# Substitutions in an antibody Fv against a SprT-like domain-containing protein

Target, a SprT-like domain-containing protein from Flavobacteriales: MDQNIATYIPEAAQGQIHTLLNDKDLQITVKKDRKTRHGDYRKLKNGGHQITVNASLNPCRFLVTLLHEIAHYHAYQFYGNGIKPHGLEWKQMFQKVLVPGVSRDA

Starting Fv, with heavy (H:) and light (L:) chains each numbered sequentially: VH: EVQLVESGGGLVQPGGSLRLSCAASGFTFTSYVMHWVRQAPGKGLEWVASIYAGVGPTSYADSVKGRFTISADTSKNTAYLQMNSLRAEDTAVYYCARNEKRLVNGRTVFVVLYWGQGTLVTVSS VL: DIQMTQSPSSLSASVGDRVTITCRASQSISSDDLAWYQQKPGKAPKLLIYSASRLQSGVPSRFSGSRSGTDFTLTISSLQPEDFATYYCQQFKNNPLGTFGQGTKVELK

Predicted starting complex, target first:
């Protein structure tokens, strides 16, 4: 994790997050506190993807916020660009990333 | 040097089972969505199933739900298609394929560039 | 559930002919969601065009793609002997791999 986000999440989740962030076109930015949102996902002009998460969240809330935004990225990778942001595809992906030991073979 | 090699095709009776393999090399297997696509003799291409092995989700065409299971072994860089309750209409060449990204005016676009050579499944009495 | 209807289903042509193949989507899709493939007997499909009009690396410039509404067109400006094959469009909007058109077979007259 090159954005030093390991210090913001529970130690037990670091392996899972490392696996989910192993794509070179995805970047994570820790932001100072924003009043309107705890996290954000967006597609960049250069074809990359950016996730932002507020720095002051406790580790569990930081993790859940990060996984919410990670689910956007991976939903687009699997289902394509035509899906709704918080539609069924995103919800199914979010369920997958919230249950790290049940459905993945690593 | 991306390579996809299908195997496991053959002759099987209706109601039988068969397991196909797609051995992948030349790329980070867990970073890509893998697909099975089939083509019945003299017919067009039909998507069958997909897996995102690094993250976990799978998806199936309605024609195979409940009968086919896609899976992967990431230690072997191999995707599998377990085909149960086979029917004559499942007779086809089965290809495995990999998603590829393209950048178009700052947008990521998905295409299928890499295909295996296919493995023939014949379901006949 | 987006259906791709190709026309014609087959055609006969001579070397040097201009060939046009049309693919109609059952509902609106982005040009980014449309690709064209060439397939020869006994071989896997080969990507020709992506994003409706962008030529894949290594594909001859006689191939081109265009769009009008829900109609997408593949054009071969001067047919060559190696171009006798079956051509497929594919939409890639809402499924991991979307759907393919039923194919258009281009045969030597």
């Amino acid at each position: 994790m090159d954005q030093n986000i390991a210090t913001y999440i529970p130690e037990a989740a670091q392996g899972q997050i490392h696996t989910l962030l192993n794509d070179k076109d995805l970047q994570i930015t820790v932001k100072k506190d924003r009043k309107t949102r705890h996290g954000d996902y967006r597609k960049l002009k250069n074809g990359g993807h950016q996730i932002t998460v507020n720095a002051s969240l406790n580790p569990c809330r930081f993790l859940v916020t990060l996984l919410h935004e990670i689910a956007h990225y991976h939903a687009y990778q699997f289902y394509g660009n035509g899906i709704k942001p918080h539609g069924l595809e995103w919800k199914q992906m979010f369920q997958k990333v919230l249950v790290p030991g049940v459905s993945r073979d690593a | 040097e991306v390579q996809l090699v299908e195997s496991g095709g053959g002759l099987v009776q209706p109601g039988g089972s068969l397991r196909l393999s797609c051995a992948a090399s030349g790329f980070t297997f867990t970073s890509y969505v893998m697909h099975w696509v089939r083509q019945a003799p003299g017919k067009g291409l039909e998507w069958v199933a997909s897996i995102y092995a690094g993250v976990g989700p799978t998806s199936y065409a309605d024609s195979v739900k409940g009968r086919f299971t896609i899976s992967a072994d990431t230690s072997k860089n191999t995707a599998y298609l377990q085909m149960n309750s086979l029917r004559a209409e499942d007779t086809a060449v089965y290809y495995c394929a990999r998603n590829e990204k393209r950048l178009v005016n700052g947008r990521t676009v998905f295409v299928v560039l890499y295909w295996g050579q296919g493995t023939l499944v014949t379901v006949s009495s | 559930d987006i259906q791709m209807t190709q026309s014609p289903s087959s055609l006969s042509a001579s070397v040097g002919d201009r060939v046009t193949i049309t693919c109609r989507a059952s509902q609106s899709i982005s040009s980014d969601d449309l690709a064209w493939y060439q397939q020869k007997p006994g071989k896997a499909p080969k990507l020709l065009i992506y994003s409706a009009s962008r030529l894949q690396s290594g594909v001859p410039s006689r191939f081109s793609g265009s769009r009008s509404g829900t109609d997408f067109t593949l054009t071969i400006s001067s047919l060559q002997p190696e171009d006798f094959a079956t051509y497929y469009c594919q939409q890639f909007k809402n499924n991991p791999l979307g759907t393919f058109g039923q194919g258009t077979k281009v045969e030597l007259k």

Every structure and binding outcome here comes from prediction, and none from measurement.

## Round 1: H:p.Val55Ser

Q: Does the H:p.Val55Ser variant, in CDR-H2, represent an improvement in binding?

A: No, a large predicted regression. H:Val55 rests against target Leu20, His74 and Met93, a mostly nonpolar patch that probably suits small, polar serine poorly. The variant cannot be placed confidently, and the starting design remains the baseline.

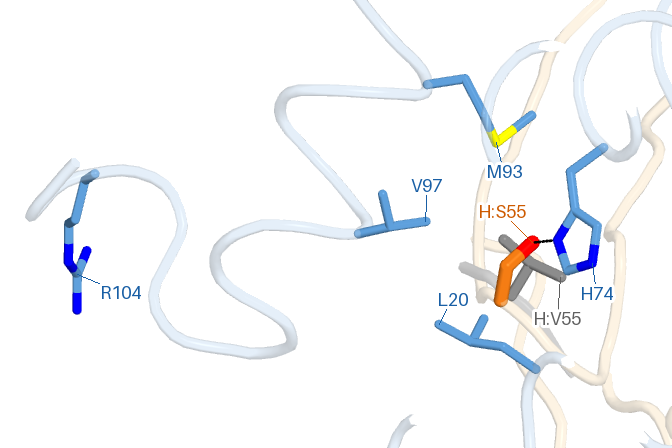
H:p.Val55Ser, old side chain gray and new orange, with target Leu20, His74, Met93, Val97 and Arg104 in blue. In every panel, a dashed line is a polar contact in that particular model; the description keeps to bonds found in a majority of the models.

## Round 2: H:p.Tyr52Phe

Q: Would H:p.Tyr52Phe, in CDR-H2, disrupt binding?

A: Yes, predicted binding suffers. H:Tyr52 hydrogen-bonds to target His74 and lies against His74, Gln77 and Phe78. Phenylalanine keeps only Phe78, and CDR-H3 loses contacts with target Tyr76, Gln77 and Asn81. The hydroxyl may anchor the ring, and tyrosine stays.

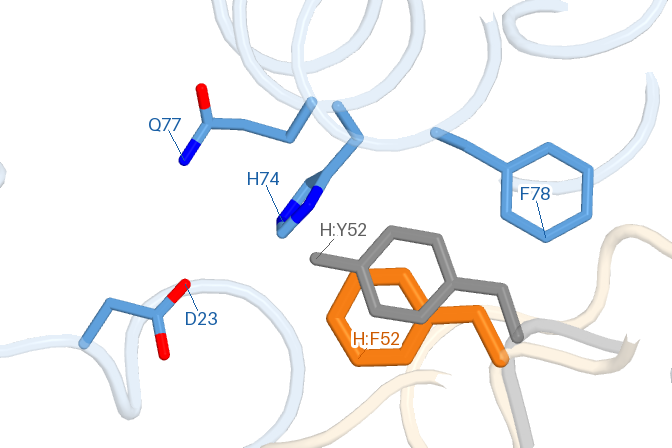
H:p.Tyr52Phe with target Asp23, His74, Gln77 and Phe78.

## Round 3: H:p.Pro57Met

Q: Would H:p.Pro57Met, in CDR-H2, help or hurt the interaction?

A: Help, by prediction. Methionine keeps proline's contacts with target Phe78 and Met93 and reaches Gln92 and Lys96, while H:Phe110 picks up target Gly80. The longer, flexible side chain probably covers this helical surface better. This becomes the baseline.

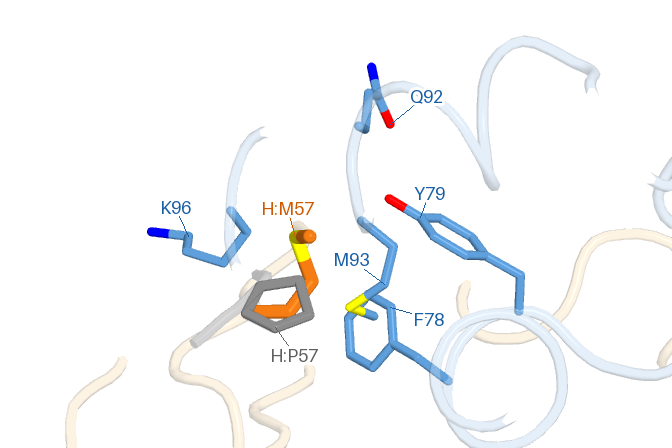
H:p.Pro57Met with target Phe78, Tyr79, Gln92, Met93 and Lys96.

## Round 4: H:p.Val55Leu

Q: Say we engineer H:p.Val55Leu into the binder. Gain, loss, or no real change?

A: A large predicted loss, so valine stays. Both residues touch target His74 and Met93, and H:Met57 even gains target Tyr79, so the contacts do not explain it. With serine also faring badly, the site may need valine's compact, branched shape.

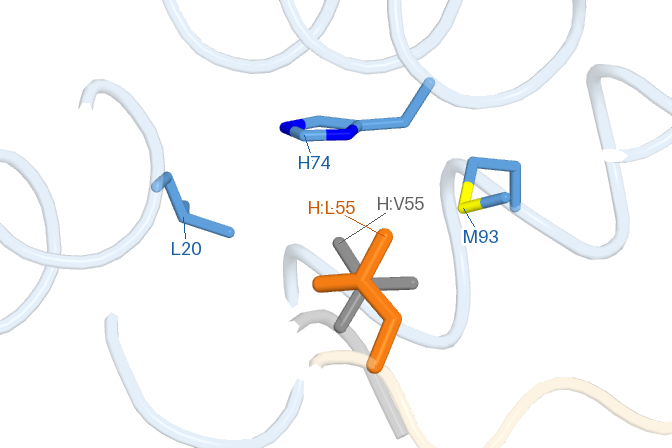
H:p.Val55Leu with target Leu20, His74 and Met93.

## Round 5: H:p.Phe110Glu

Q: Would H:p.Phe110Glu, in CDR-H3, make the binder better?

A: Probably not; the prediction looks worse. The ring of H:Phe110 covers target Tyr76, Gln77 and Gly80, whereas glutamate finds no lasting partner. Losing that broad packing surface is the likely cost, and phenylalanine is retained.

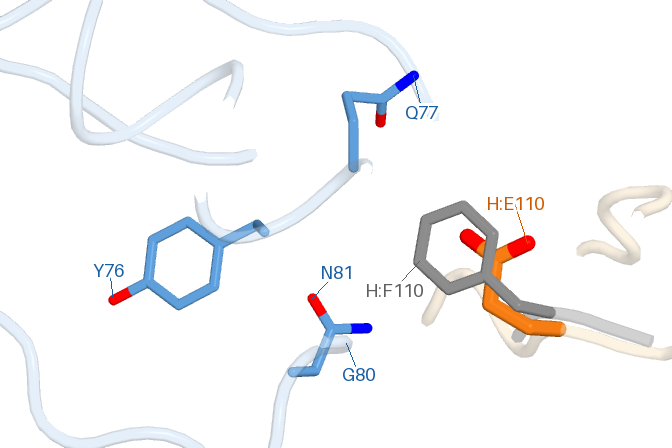
H:p.Phe110Glu with target Tyr76, Gln77, Gly80 and Asn81.

## Round 6: H:p.Gly56Glu

Q: How would you characterise the impact of H:p.Gly56Glu, in CDR-H2, on the bound state?

A: The modelled bound state is essentially unaltered. H:Gly56 grazes target Lys96. Glutamate hydrogen-bonds to that lysine through its own backbone but forms no salt bridge, so its charge seems to add little. The baseline stands.

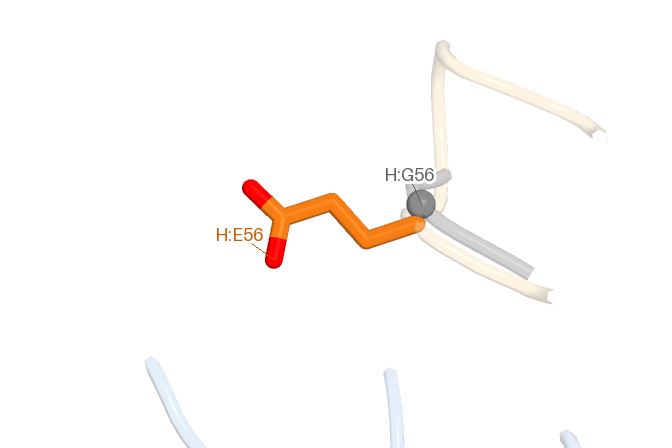
H:p.Gly56Glu, with no target residue near enough to draw.

## Round 7: H:p.Gly54Leu

Q: Does the H:p.Gly54Leu variant, in CDR-H2, represent an improvement in binding?

A: No; predicted binding is neither better nor worse. Glycine skims target Thr19 and Leu20, and leucine only brushes Thr19 and His74, apparently finding no pocket. H:Ser31 loses its hydrogen bond to target Asp23 without evident net cost. Leucine is not adopted.

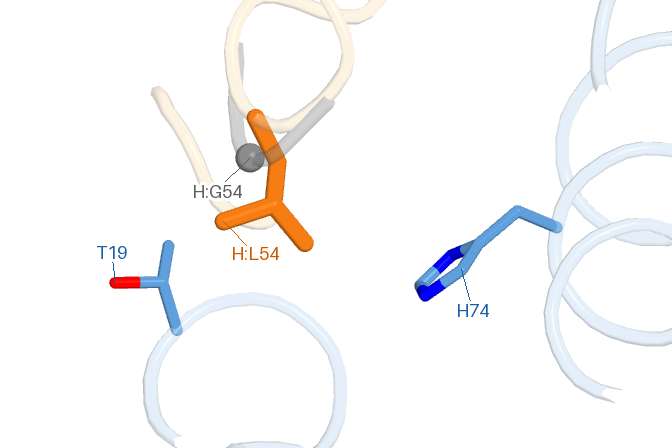
H:p.Gly54Leu with target Thr19 and His74.

## Round 8: H:p.Thr108Glu

Q: Would H:p.Thr108Glu, in CDR-H3, disrupt binding?

A: No, it enhances predicted binding. Glutamate preserves threonine's backbone hydrogen bond to target Asn81, settles against Gly47 and His49, and hydrogen-bonds to His49. Reaching these strand residues apparently outweighs bringing a negative charge near target Asp25. The substitution joins the baseline.

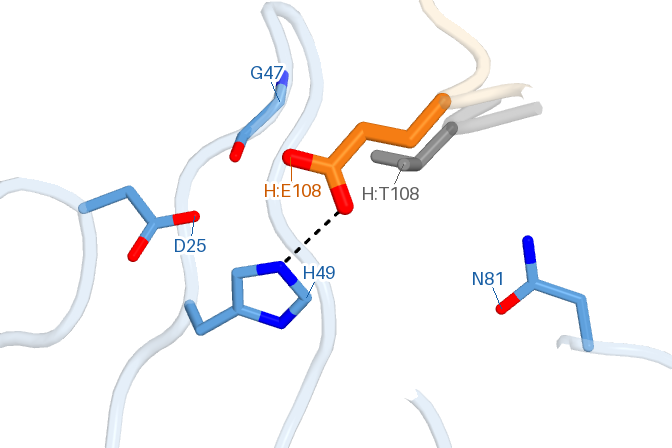
H:p.Thr108Glu with target Asp25, Gly47, His49 and Asn81.

## Round 9: H:p.Arg102Phe

Q: Would H:p.Arg102Phe, in CDR-H3, help or hurt the interaction?

A: Neither, really, as modelled. Both residues lack steady target contact, which probably explains the tolerance. Nearby, H:Glu108 gains a hydrogen bond to target Tyr76 while H:Phe110 lets go of target Gln77. Arginine stays.

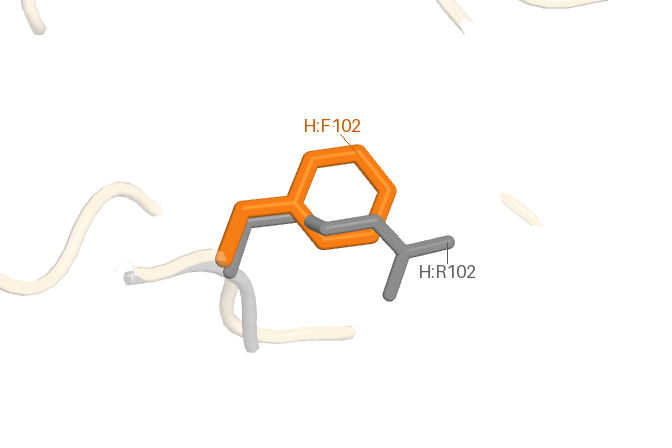
H:p.Arg102Phe, with no target residue close enough to show.

## Round 10: H:p.Gly54Lys

Q: Say we introduce H:p.Gly54Lys. Gain, loss, or no real change in binding?

A: A predicted gain. Where glycine hardly reaches the target, lysine lies along Thr19, hydrogen-bonds to the Asn22 backbone and forms a salt bridge with Asp23. Since leucine is neutral here, the charged tip probably matters more than bulk. The shifts at H:Glu108 and H:Phe110 from round 9 recur, but bring no benefit in that round. Lysine enters the baseline.

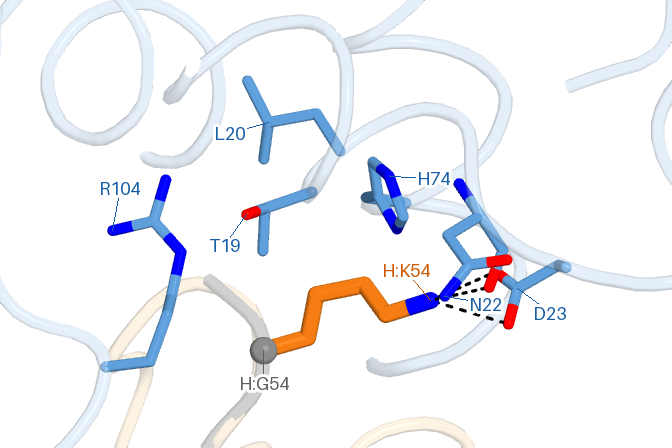
H:p.Gly54Lys with target Thr19, Leu20, Asn22, Asp23, His74 and Arg104.

## Round 11: H:p.Asn99Leu

Q: Would H:p.Asn99Leu, in CDR-H3, make the binder better?

A: Probably not; the prediction looks unchanged. Asparagine has only a glancing contact with target Gln77 and leucine holds none, so little seems at stake here. The baseline keeps asparagine.

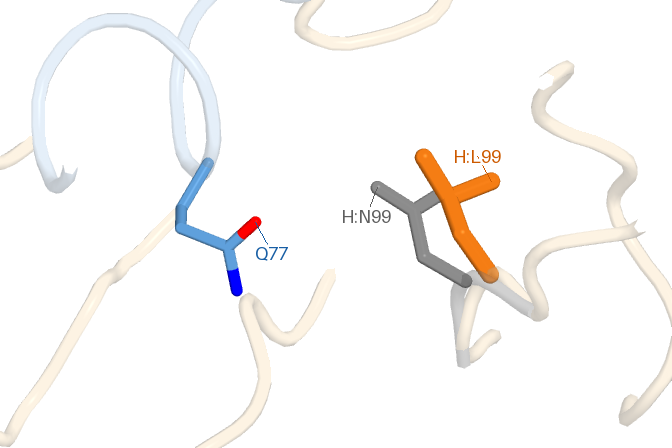
H:p.Asn99Leu with target Gln77.

## Round 12: H:p.Ser50Asn

Q: How would you characterise the impact of H:p.Ser50Asn, in CDR-H2, on the bound state?

A: Its computed stability is much the same. Either small polar residue sits against target Phe78, and the amide finds no new hydrogen bond across the interface. Serine remains.

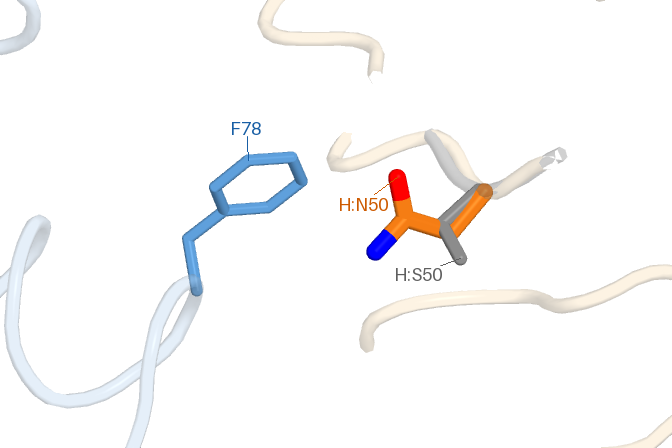
H:p.Ser50Asn with target Phe78.

## Round 13: H:p.Val33Met

Q: Does the H:p.Val33Met variant, in CDR-H1, improve binding?

A: No, it is a predicted regression. Methionine keeps valine's contact with target Phe78 and adds Gln77, so contacts alone do not account for the result. A longer side chain may crowd the binder residues around that ring. Valine is retained.

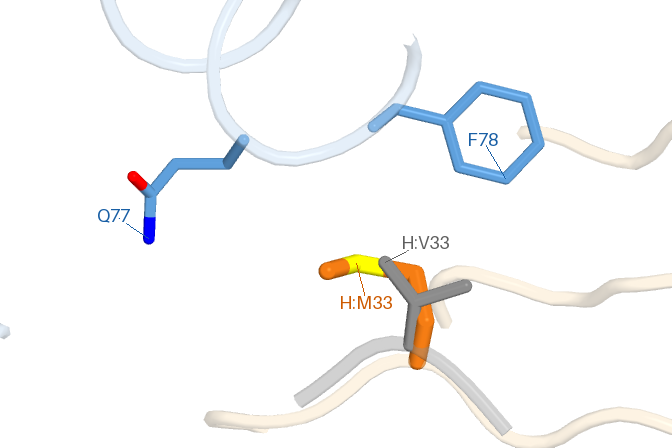
H:p.Val33Met with target Gln77 and Phe78.

## Round 14: H:p.Gly106Ser

Q: Would H:p.Gly106Ser, in CDR-H3, disrupt binding?

A: No, modelled binding looks undisturbed. Glycine brushes target Leu44, Lys45 and Asn46, while serine leans on Lys45 and hydrogen-bonds to its backbone. That bond may merely replace one with water. The baseline is unchanged.

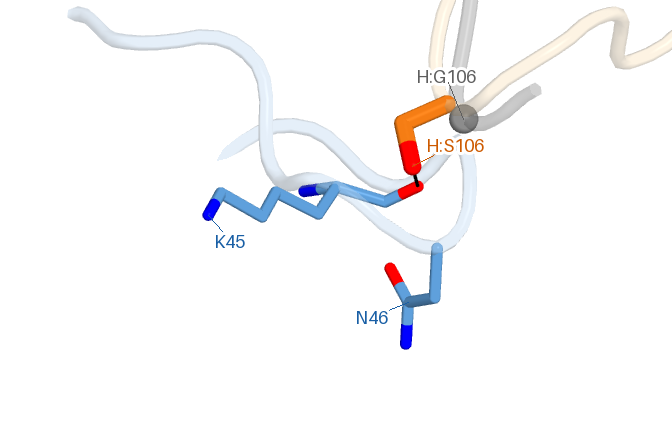
H:p.Gly106Ser with target Lys45 and Asn46.

## Round 15: H:p.Gly56Arg

Q: Would H:p.Gly56Arg help or hurt the interaction?

A: Neither, according to the prediction. In this baseline the H:Gly56 backbone already hydrogen-bonds to target Lys96. Arginine keeps that bond and also bonds to the lysine's backbone. With glutamate likewise neutral, side-chain charge seems unimportant here. Glycine stays.

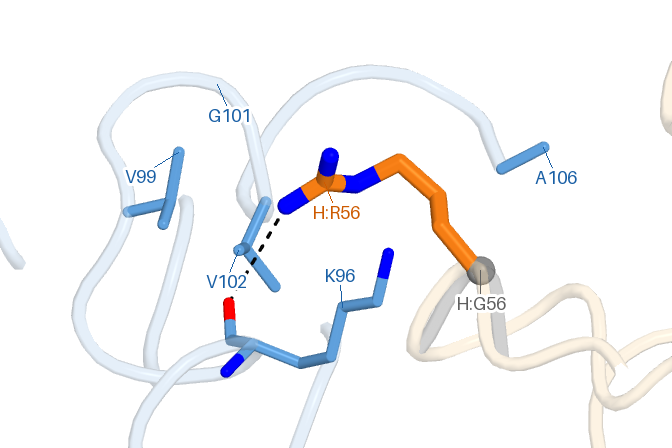
H:p.Gly56Arg with target Lys96, Val99, Gly101, Val102 and Ala106.

## Round 16: H:p.Val33Ala

Q: Say we engineer H:p.Val33Ala into the binder. Gain, loss, or no real change?

A: No real change is predicted. Alanine touches target Phe78 just as valine does. Set beside methionine, this suggests the position tolerates shrinking better than growing. The baseline keeps valine.

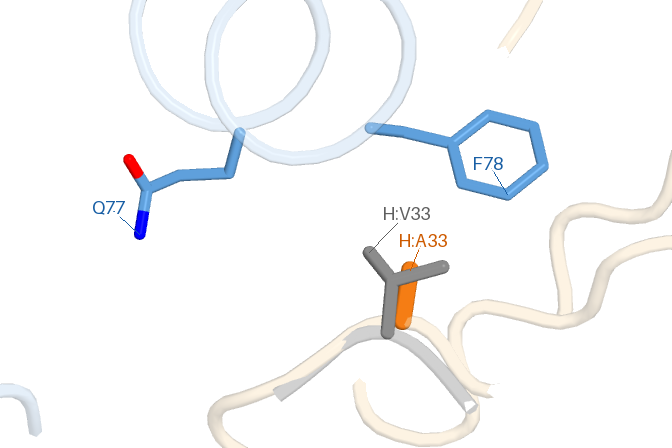
H:p.Val33Ala with target Gln77 and Phe78.

## H:p.Pro57Met, H:p.Thr108Glu and H:p.Gly54Lys together

The best design carries these three substitutions. It is predicted to bind far better than the start, with a confidently modelled interface.

Final sequence: VH: EVQLVESGGGLVQPGGSLRLSCAASGFTFTSYVMHWVRQAPGKGLEWVASIYAKVGMTSYADSVKGRFTISADTSKNTAYLQMNSLRAEDTAVYYCARNEKRLVNGREVFVVLYWGQGTLVTVSS VL: DIQMTQSPSSLSASVGDRVTITCRASQSISSDDLAWYQQKPGKAPKLLIYSASRLQSGVPSRFSGSRSGTDFTLTISSLQPEDFATYYCQQFKNNPLGTFGQGTKVELK

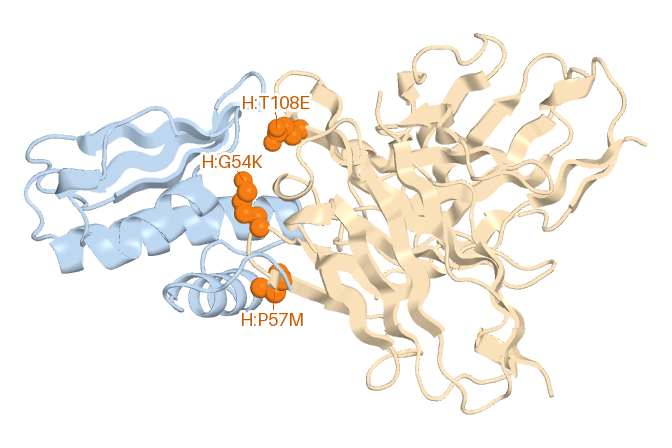
The final complex, target pale blue and binder pale orange, with side chains that differ from the start as orange spheres.

## What this target wants from a binder

The predictions favor enclosing target Phe78 with H:Val33, H:Ser50, H:Tyr52, H:Met57, H:Ser59 and L:Pro96. In CDR-H2 they prefer tyrosine at H:52, with its hydroxyl for target His74, compact valine at H:55, and a long nonpolar side chain at H:57.

Around this core, they favor a positive side chain at H:54 that reaches target Asp23, glutamate at H:108 for target His49, and an aromatic ring at H:110 against target Tyr76. H:Lys101 keeps a salt bridge with target Asp25, though no substitution tests its worth.

They disfavor serine or leucine at H:55, removing the hydroxyl at H:52, glutamate at H:110 and methionine's length at H:33. The substitutions tried at H:50, H:56, H:99, H:102 and H:106 change little, even where they add a hydrogen bond, so an extra contact alone does not promise better predicted binding.